Engineer: The target is Protein THEM6 from Pteriomorphia: MLTKSTSLFEESIFYGICFTTDLDFMIHMNNARYLRDCDFARFKFWIESKAWQMGQKLGAKMSNAGNNIRYRRSLQLFDIYKIKTKLVYWDDRSFYLEQQFIRTRDDFVCAVNIVKQTMVGCSPALLIEKLSGEQSEPVLTEELKCLLQSWQLSSERLRQSS
The starting minibinder is: HYSPEELEEAAEILRMEVAAFRRDSQYIADLAREAGVPLPGYDEDYDAMSDEEVLERMKAEEGFDPIPEEVVEEYLKKNQ

A model of the two together, with the target as the first chain:
Amino acid sequence: MLTKSTSLFEESIFYGICFTTDLDFMIHMNNARYLRDCDFARFKFWIESKAWQMGQKLGAKMSNAGNNIRYRRSLQLFDIYKIKTKLVYWDDRSFYLEQQFIRTRDDFVCAVNIVKQTMVGCSPALLIEKLSGEQSEPVLTEELKCLLQSWQLSSERLRQSS
Amino acid sequence: HYSPEELEEAAEILRMEVAAFRRDSQYIADLAREAGVPLPGYDEDYDAMSDEEVLERMKAEEGFDPIPEEVVEEYLKKNQ
Repeated sequence: MLTKSTSLFEESIFYGICFTTDLDFMIHMNNARYLRDCDFARFKFWIESKAWQMGQKLGAKMSNAGNNIRYRRSLQLFDIYKIKTKLVYWDDRSFYLEQQFIRTRDDFVCAVNIVKQTMVGCSPALLIEKLSGEQSEPVLTEELKCLLQSWQLSSERLRQSS
Repeated sequence: HYSPEELEEAAEILRMEVAAFRRDSQYIADLAREAGVPLPGYDEDYDAMSDEEVLERMKAEEGFDPIPEEVVEEYLKKNQ
């Protein structure tokens, strides 16, 4: 692998502040907002890594094919947080990113999302080769392996029933 | 119903959220433009939009809290 680090294999940081106008009982971040913020953070990651631009050049498109988000502690009104986005795995069709919501005042990881983004038009390996000039091999952690197996089992069940 | 103080606080929070949405949207638009990446919905000058235009864009997005009508009214009535 080239010692020149590509931005595809570097973490991307997206900052945010928690707001809500529901003052009755919800002074914490809306769960749907986490996923929207994840979309922005992923967009930043793909553009900064040049992967989006390369995908366009190759005629490829990506779509969000799944999220697995875990909420560990609620972000509260006015909390400042950062979203760290990192490429953690890829297979013959999809990239897998990990996105951590980190509360800046104490660096606590308040939420973690694992995202599957499926490519059409080229393989992840081809895109990586075009960006870096080398073929990297991903590391499949036991945690991610279990998640991917869970998704596969769910897909098989849904195909057998409707 | 909200008390007058609660309504003013909610409107101020809404002003902050609208400002953050404008900043983030403008950042994404600038990033896409600089990279030469056509991204529908992010090819505008969000800094040039009125606060009302930005609020309408924000209200159309999924993932934002529903905004009570009385909070919107309070937000709009101040001279900004």

Analyst: Every structure and outcome here is predicted by a model, not measured.

Engineer: The first candidate gives the binder phenylalanine in place of Tyr2, tyrosine in place of Leu39 and arginine in place of Glu61. What happens?

Analyst: Tyr2 grazes the target's Leu23, Leu39 rests on its Phe43, and Glu61 forms a salt bridge with its Arg36. The candidate scores far below the start, which remains the working design. No reliable pose emerges, possibly because Arg61 repels target Arg36.

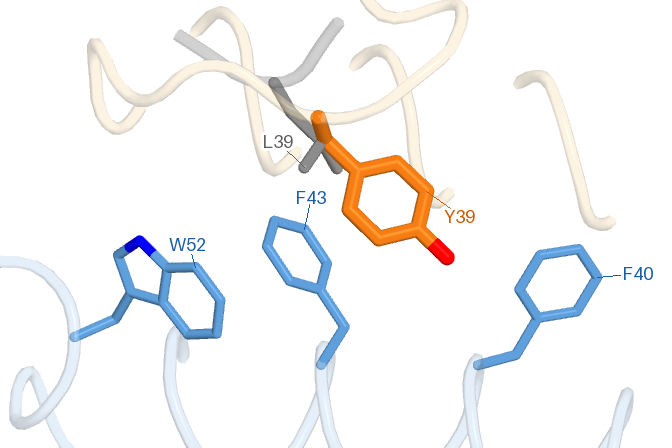
Tyrosine (orange) in place of Leu39 (gray), with target Phe40, Phe43 and Trp52 (blue). These views use one predicted model apiece and draw its polar contacts as dashes; the text counts only contacts that most of the models share.

Engineer: And arginine in place of Tyr2, methionine in place of Asp24 and valine in place of Leu31?

Analyst: Binder Asp24 skims target Phe14 and Phe40, while Leu31 meets target Lys44 and Ile47. The modelled interface deteriorates. Arg2 pairs with target Asp24 and Met24 reaches target Phe14, but the shorter Val31 trades its partners for target Leu2 and Thr3, perhaps outweighing those gains.

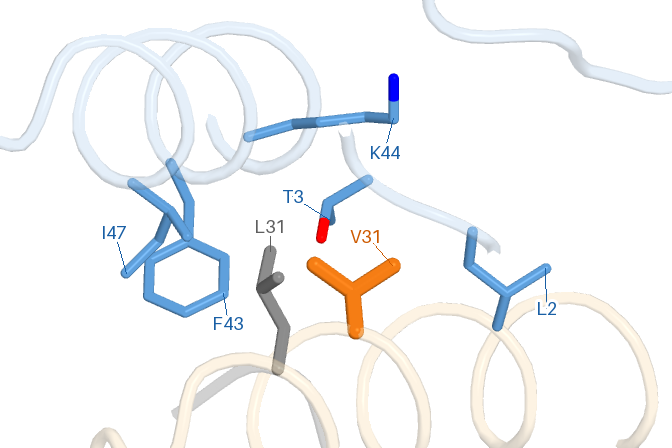
Valine in place of Leu31, with target Leu2, Thr3, Lys44 and Ile47.

Engineer: What about arginine in place of Leu14, methionine in place of Leu39 and asparagine in place of Gly63?

Analyst: Leu14 touches target Thr21, Leu39 its Phe43, and Gly63 brushes its Asn30. This is inferior by the score. Arg14 keeps its partner, Met39 adds target Ile47 and Trp52, and Asn63 holds nothing steadily. These contacts leave the decline unexplained.

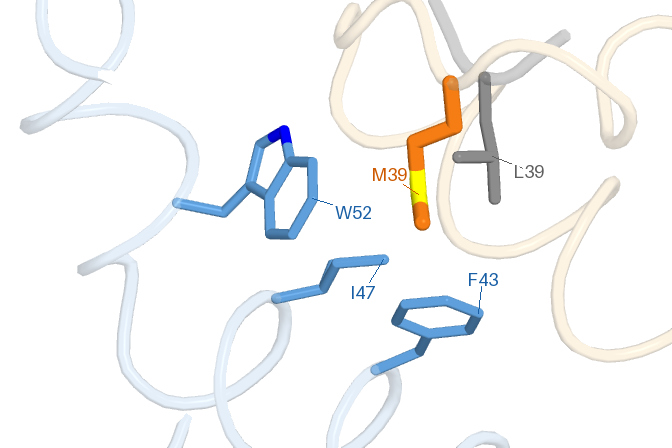
Methionine in place of Leu39, with target Phe43, Ile47 and Trp52.

Engineer: Isoleucine in place of Leu14 and leucine in place of Glu17?

Analyst: Leu14 meets target Thr21; Glu17 lies against target Phe19 and pairs with its Arg33. The modelled interface deteriorates sharply. Ile14 moves to target Leu23, and Leu17 keeps Phe19 but cannot form the salt bridge, probably the larger cost.

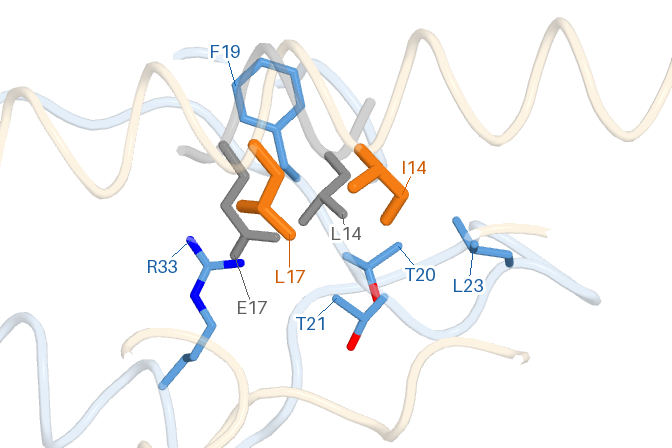
Leucine in place of Glu17 and isoleucine in place of Leu14, with target Phe19, Leu23 and Arg33.

Engineer: How about alanine in place of Glu9, proline in place of Leu14 and phenylalanine in place of Tyr27?

Analyst: On the target, the originals respectively graze Leu23, touch Thr21 and lean on Lys44. The candidate is far inferior by the score, with no dependable pose. Proline plausibly disrupts the first helix, though its effect is not isolated.

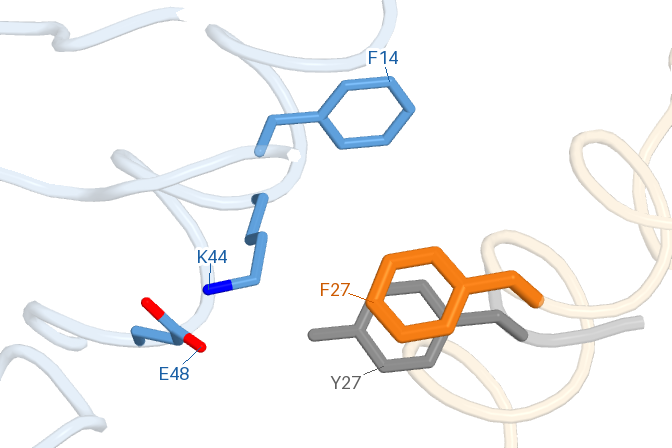
Phenylalanine in place of Tyr27, with target Phe14, Lys44 and Glu48.

Engineer: Arginine in place of Met16, leucine in place of Phe21 and phenylalanine in place of Leu31?

Analyst: Met16 contacts the target's Phe19 and Phe78, Phe21 its Arg36, and Leu31 its Lys44 and Ile47. This scores below the working design. Those contacts survive and Phe31 adds target Glu48, but the binder shifts, suggesting the new shapes fit less comfortably.

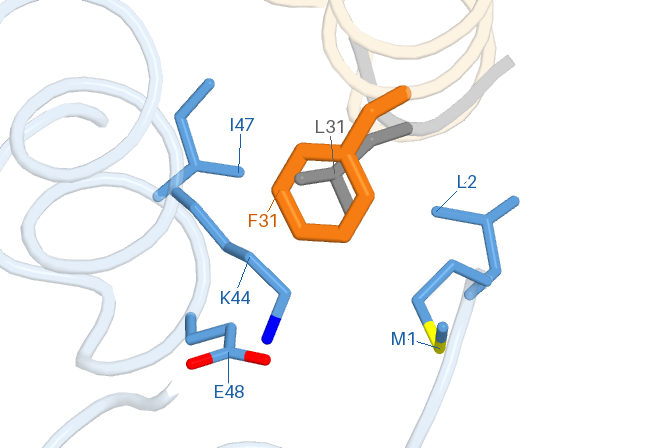
Phenylalanine in place of Leu31, with target Lys44, Ile47 and Glu48.

Engineer: What of phenylalanine in place of both Leu14 and Glu61, with glutamate in place of Asp24?

Analyst: Leu14 meets the target's Thr21, Glu61 pairs with its Arg36, and Asp24 skims its Phe14 and Phe40. The result is inferior by the score. Glu24 packs against both rings but approaches target Asp37, while Phe61 touches Arg36 without a salt bridge. Poorer electrostatics may be responsible.

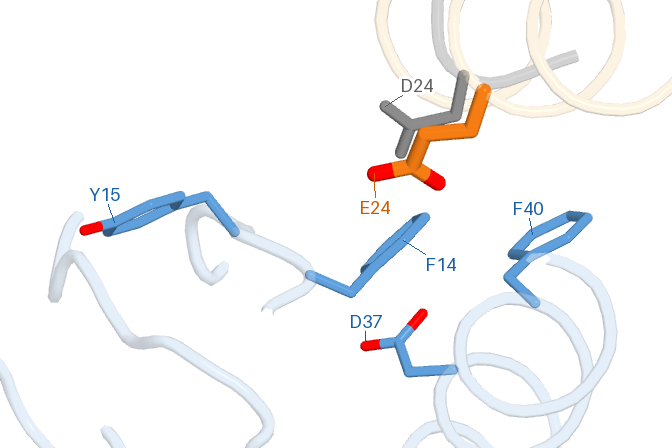
Glutamate in place of Asp24, with target Phe14, Asp37 and Phe40.

Engineer: Glutamate in place of Tyr42 and arginine in place of Glu62?

Analyst: Tyr42 sits on target Phe40, and Glu62 brushes target Arg36. The candidate scores far below the working design and cannot be placed confidently. Losing aromatic packing or bringing positive charge toward Arg36 could each contribute.

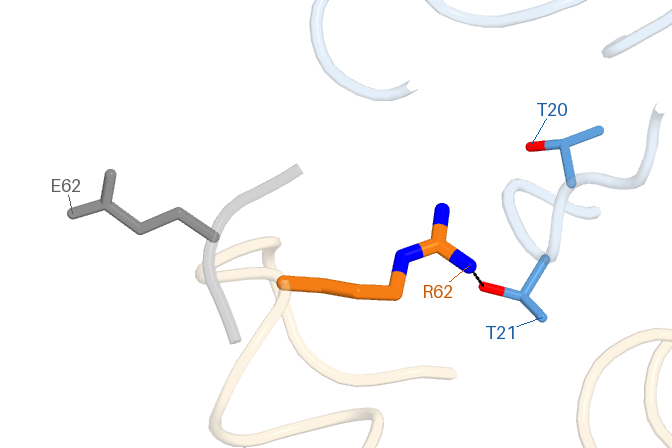
Arginine in place of Glu62, with target Thr20 and Thr21.

Engineer: And proline in place of Tyr27 with phenylalanine in place of Leu39?

Analyst: The originals touch target Lys44 and Phe43, respectively. The modelled interface deteriorates severely, leaving no trustworthy pose. Proline may break the helix, or the ring at 39 may crowd its site.

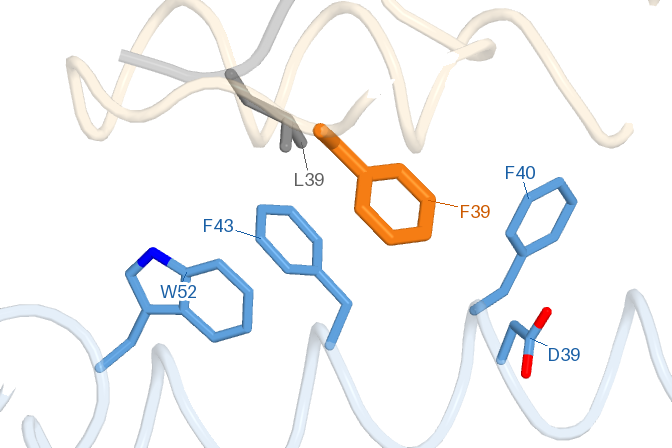
Phenylalanine in place of Leu39, with target Phe40, Phe43 and Trp52.

Engineer: Valine in place of Ala35 and arginine in place of Phe64?

Analyst: Ala35 meets target Gln53, and Phe64 lies along target Arg33 and Arg36. This scores below the working design. Val35 adds target Ile47, but Arg64 finds no lasting partner, perhaps repelled by those arginines.

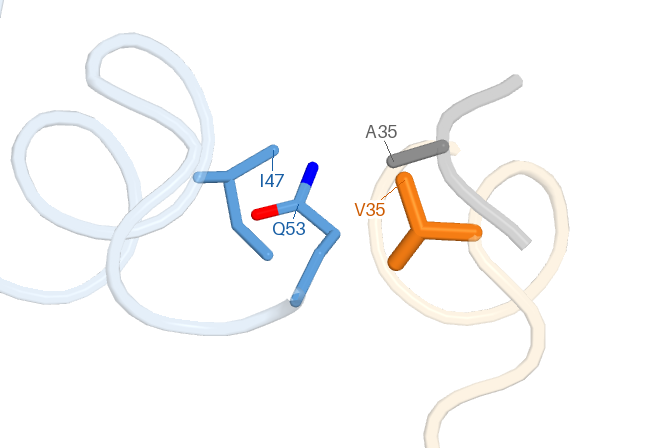
Valine in place of Ala35, with target Ile47 and Gln53.

Engineer: What about asparagine in place of Asp24 and glutamate in place of Pro38?

Analyst: Binder Asp24 only skims target Phe14 and Phe40, and Pro38 hardly reaches target Gln56. The modelled interface improves, and this becomes the working design. Asn24 settles against both rings, Glu38 makes a backbone hydrogen bond to Gln56, and binder Glu17 gains a salt bridge to target Arg36, although binder Phe64 loses its contacts. Removing negative charge near target Asp37 may help, but neither mutation is tested alone.

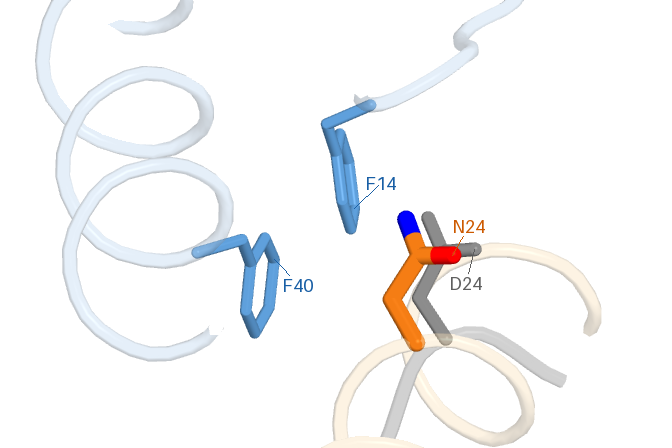
Asparagine in place of Asp24, with target Phe14 and Phe40.

Engineer: Leucine in place of Phe21, glutamine in place of Leu31 and lysine in place of Pro68?

Analyst: Phe21 now touches the target's Arg36 and Phe40, Leu31 its Lys44 and Ile47, and Pro68 grazes its Thr21. The score is essentially unchanged, so the working design stays. Leu21 keeps both partners, Gln31 loses Lys44, and Lys68 pairs with target Asp24; gain and loss may cancel.

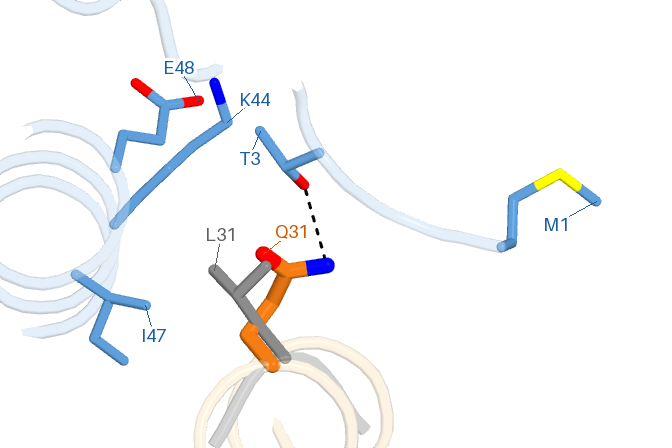
Glutamine in place of Leu31, with target Lys44 and Ile47.

Engineer: How about tyrosine in place of Phe21, histidine in place of Glu61 and phenylalanine in place of Glu62?

Analyst: Phe21 meets target Arg36 and Phe40, Glu61 now merely brushes Arg36, and Glu62 has no stable partner. The candidate is superior by the score and is carried forward. Tyr21 keeps both contacts, His61 shares them and hydrogen-bonds to target Asp39, and Phe62 covers target Leu35, Arg36 and Asp39. Fuller engagement of the second helix is the likely benefit.

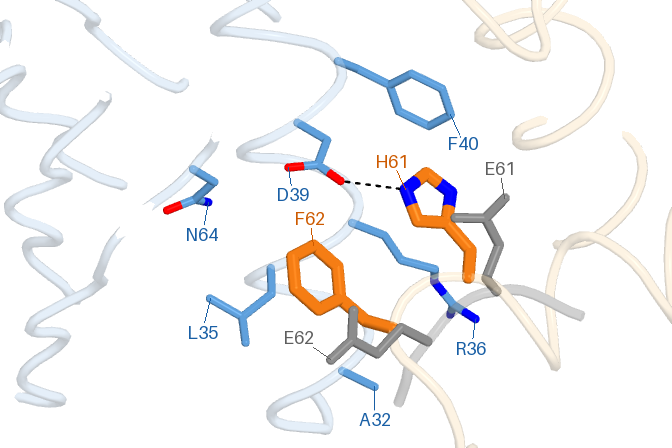
Phenylalanine in place of Glu62 and histidine in place of Glu61, with target Leu35, Arg36 and Asp39.

Engineer: Proline in place of Leu14, alanine in place of Glu17 and valine in place of Leu31?

Analyst: Leu14 grazes the target's Thr21, Glu17 bridges its Arg33 and Arg36, and Leu31 meets its Lys44 and Ile47. This scores far below the working design, without a credible pose. A distorted helix and lost salt bridges are both plausible causes.

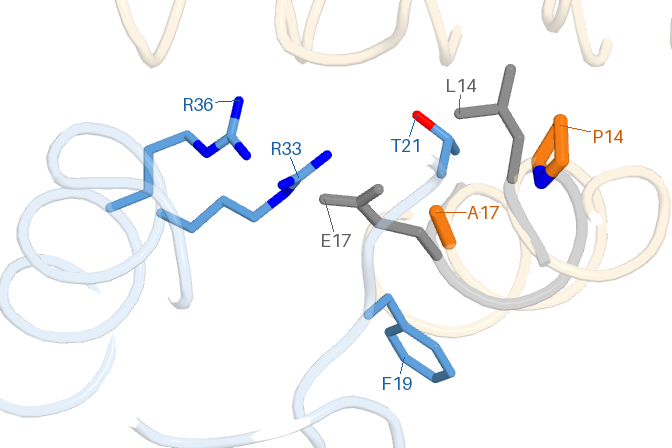
Alanine in place of Glu17 and proline in place of Leu14, overlaid on the earlier pose with target Thr21, Arg33 and Arg36.

Engineer: And leucine in place of Ala10, proline in place of Phe62 and alanine in place of Pro66?

Analyst: Ala10 touches the target's Leu23, Phe62 the helix around its Arg36, and Pro66 its Asn30. The modelled interface deteriorates greatly, and placement becomes uncertain. Proline may disturb the binder's second helix, or Leu10 may be too bulky.

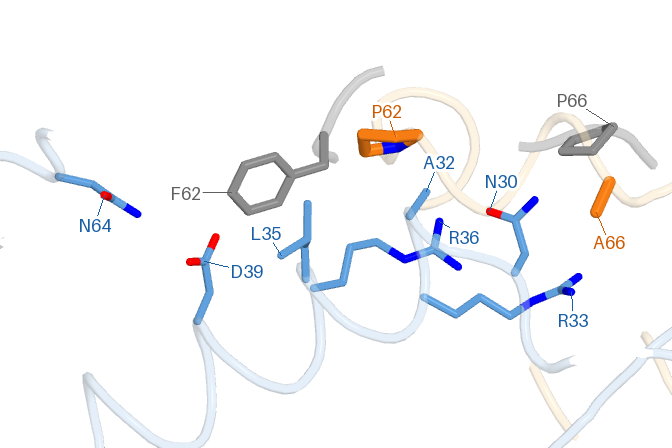
Proline in place of Phe62 and alanine in place of Pro66, overlaid on the earlier pose with target Asn30, Leu35 and Arg36.

Engineer: Leucine in place of Tyr2, tyrosine in place of Glu17 and phenylalanine in place of Tyr21?

Analyst: Tyr2 rests on the target's Leu23, Glu17 pairs with its Arg33 and Arg36, and Tyr21 meets its Arg36 and Phe40. The candidate is far inferior by the score and lacks a reliable pose. Phenylalanine at 21 is tolerated in earlier designs, so suspicion falls mainly on losing Glu17.

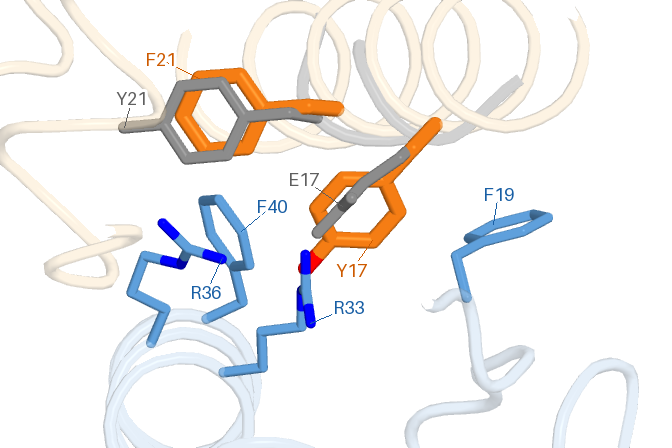
Tyrosine in place of Glu17 and phenylalanine in place of Tyr21, overlaid on the earlier pose with target Arg33, Arg36 and Phe40.

Engineer: What of leucine in place of Ser25, methionine in place of Phe62 and alanine in place of Pro66?

Analyst: Ser25 skims the target's Phe40, Phe62 covers its Leu35, Arg36 and Asp39, and Pro66 touches its Asn30. This scores above the working design and replaces it. Leu25 packs against Phe40, Met62 lies along target Ala32, Arg33 and Arg36, and Ala66 makes only glancing contact. Added hydrophobic cover and methionine's flexibility may both help.

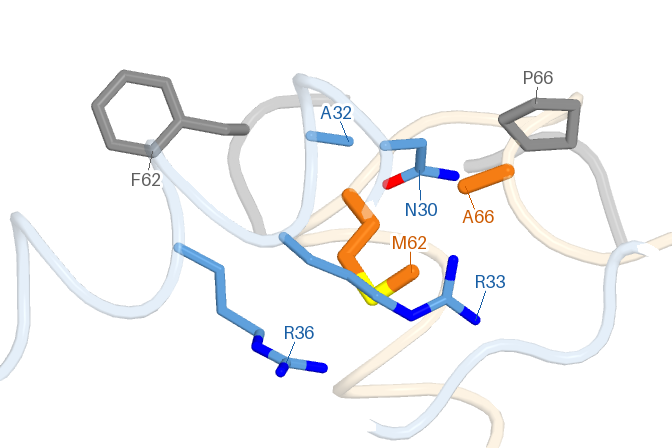
Methionine in place of Phe62 and alanine in place of Pro66, with the old binder overlaid on the new pose beside target Asn30, Ala32, Arg33 and Arg36.

Engineer: Leucine in place of Ile13, isoleucine in place of Met16 and phenylalanine in place of Leu31?

Analyst: Ile13 contacts the target's Phe19 and Leu77, Met16 its Phe19 and Phe78, and Leu31 its Lys44 and Ile47. The modelled interface deteriorates sharply. Leu13 moves to target Thr21 and Ile16 loses Phe78, although Phe31 adds target Glu48. This hydrophobic patch seems sensitive to side-chain shape.

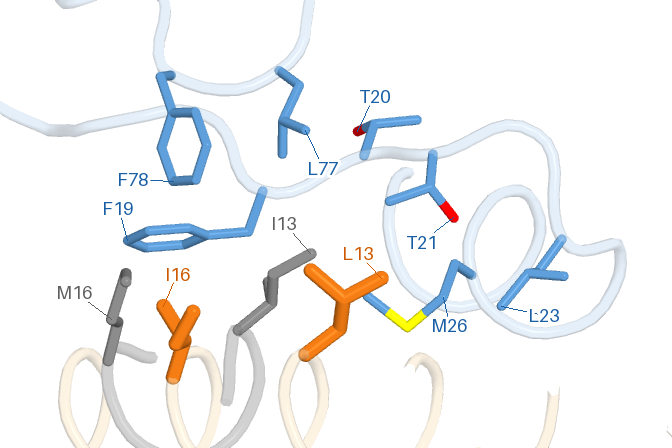
Leucine in place of Ile13 and isoleucine in place of Met16, with target Phe19, Thr21, Leu77 and Phe78.

Engineer: Which design is best overall?

Analyst: The one carrying Tyr21, Asn24, Leu25, Glu38, His61, Met62 and Ala66. It scores far above the start, with a confidently predicted interface: HYSPEELEEAAEILRMEVAAYRRNLQYIADLAREAGVELPGYDEDYDAMSDEEVLERMKAHMGFDAIPEEVVEEYLKKNQ

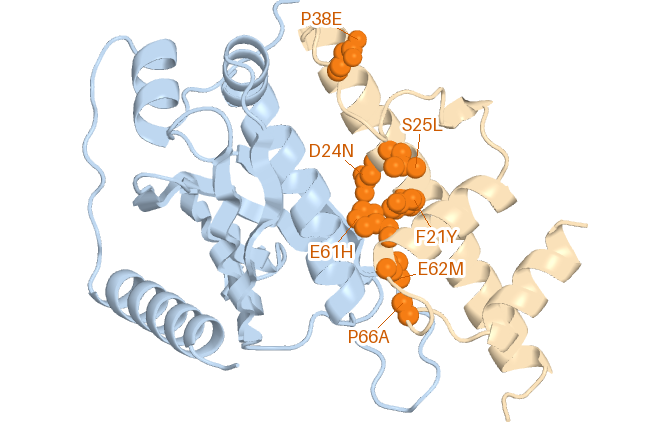
The final complex, with the target pale blue, the binder pale orange and side chains that differ from the start as orange spheres.

Engineer: So what does this target want from a binder?

Analyst: The predictions favor a first helix with Ile13 and Met16 fitted to target Phe19, Leu77 and Phe78, and Glu17 paired with target Arg33 and Arg36. Around target Phe40, they favor uncharged side chains: Tyr21, Asn24, Leu25 and Tyr42. Aliphatic Ile28, Leu31, Val37 and Leu39 cover the target's Phe43, Ile47 and Trp52. From the second helix, His61 hydrogen-bonds to target Asp39 and Met62 lies along the arginines.

Because the mutations come in groups, individual preferences are inferences. Still, the predictions disfavor proline within helices, losing Glu17, aromatic rings at binder positions 31 and 39, negative charge near target Asp37, and arginine facing target Arg33 and Arg36.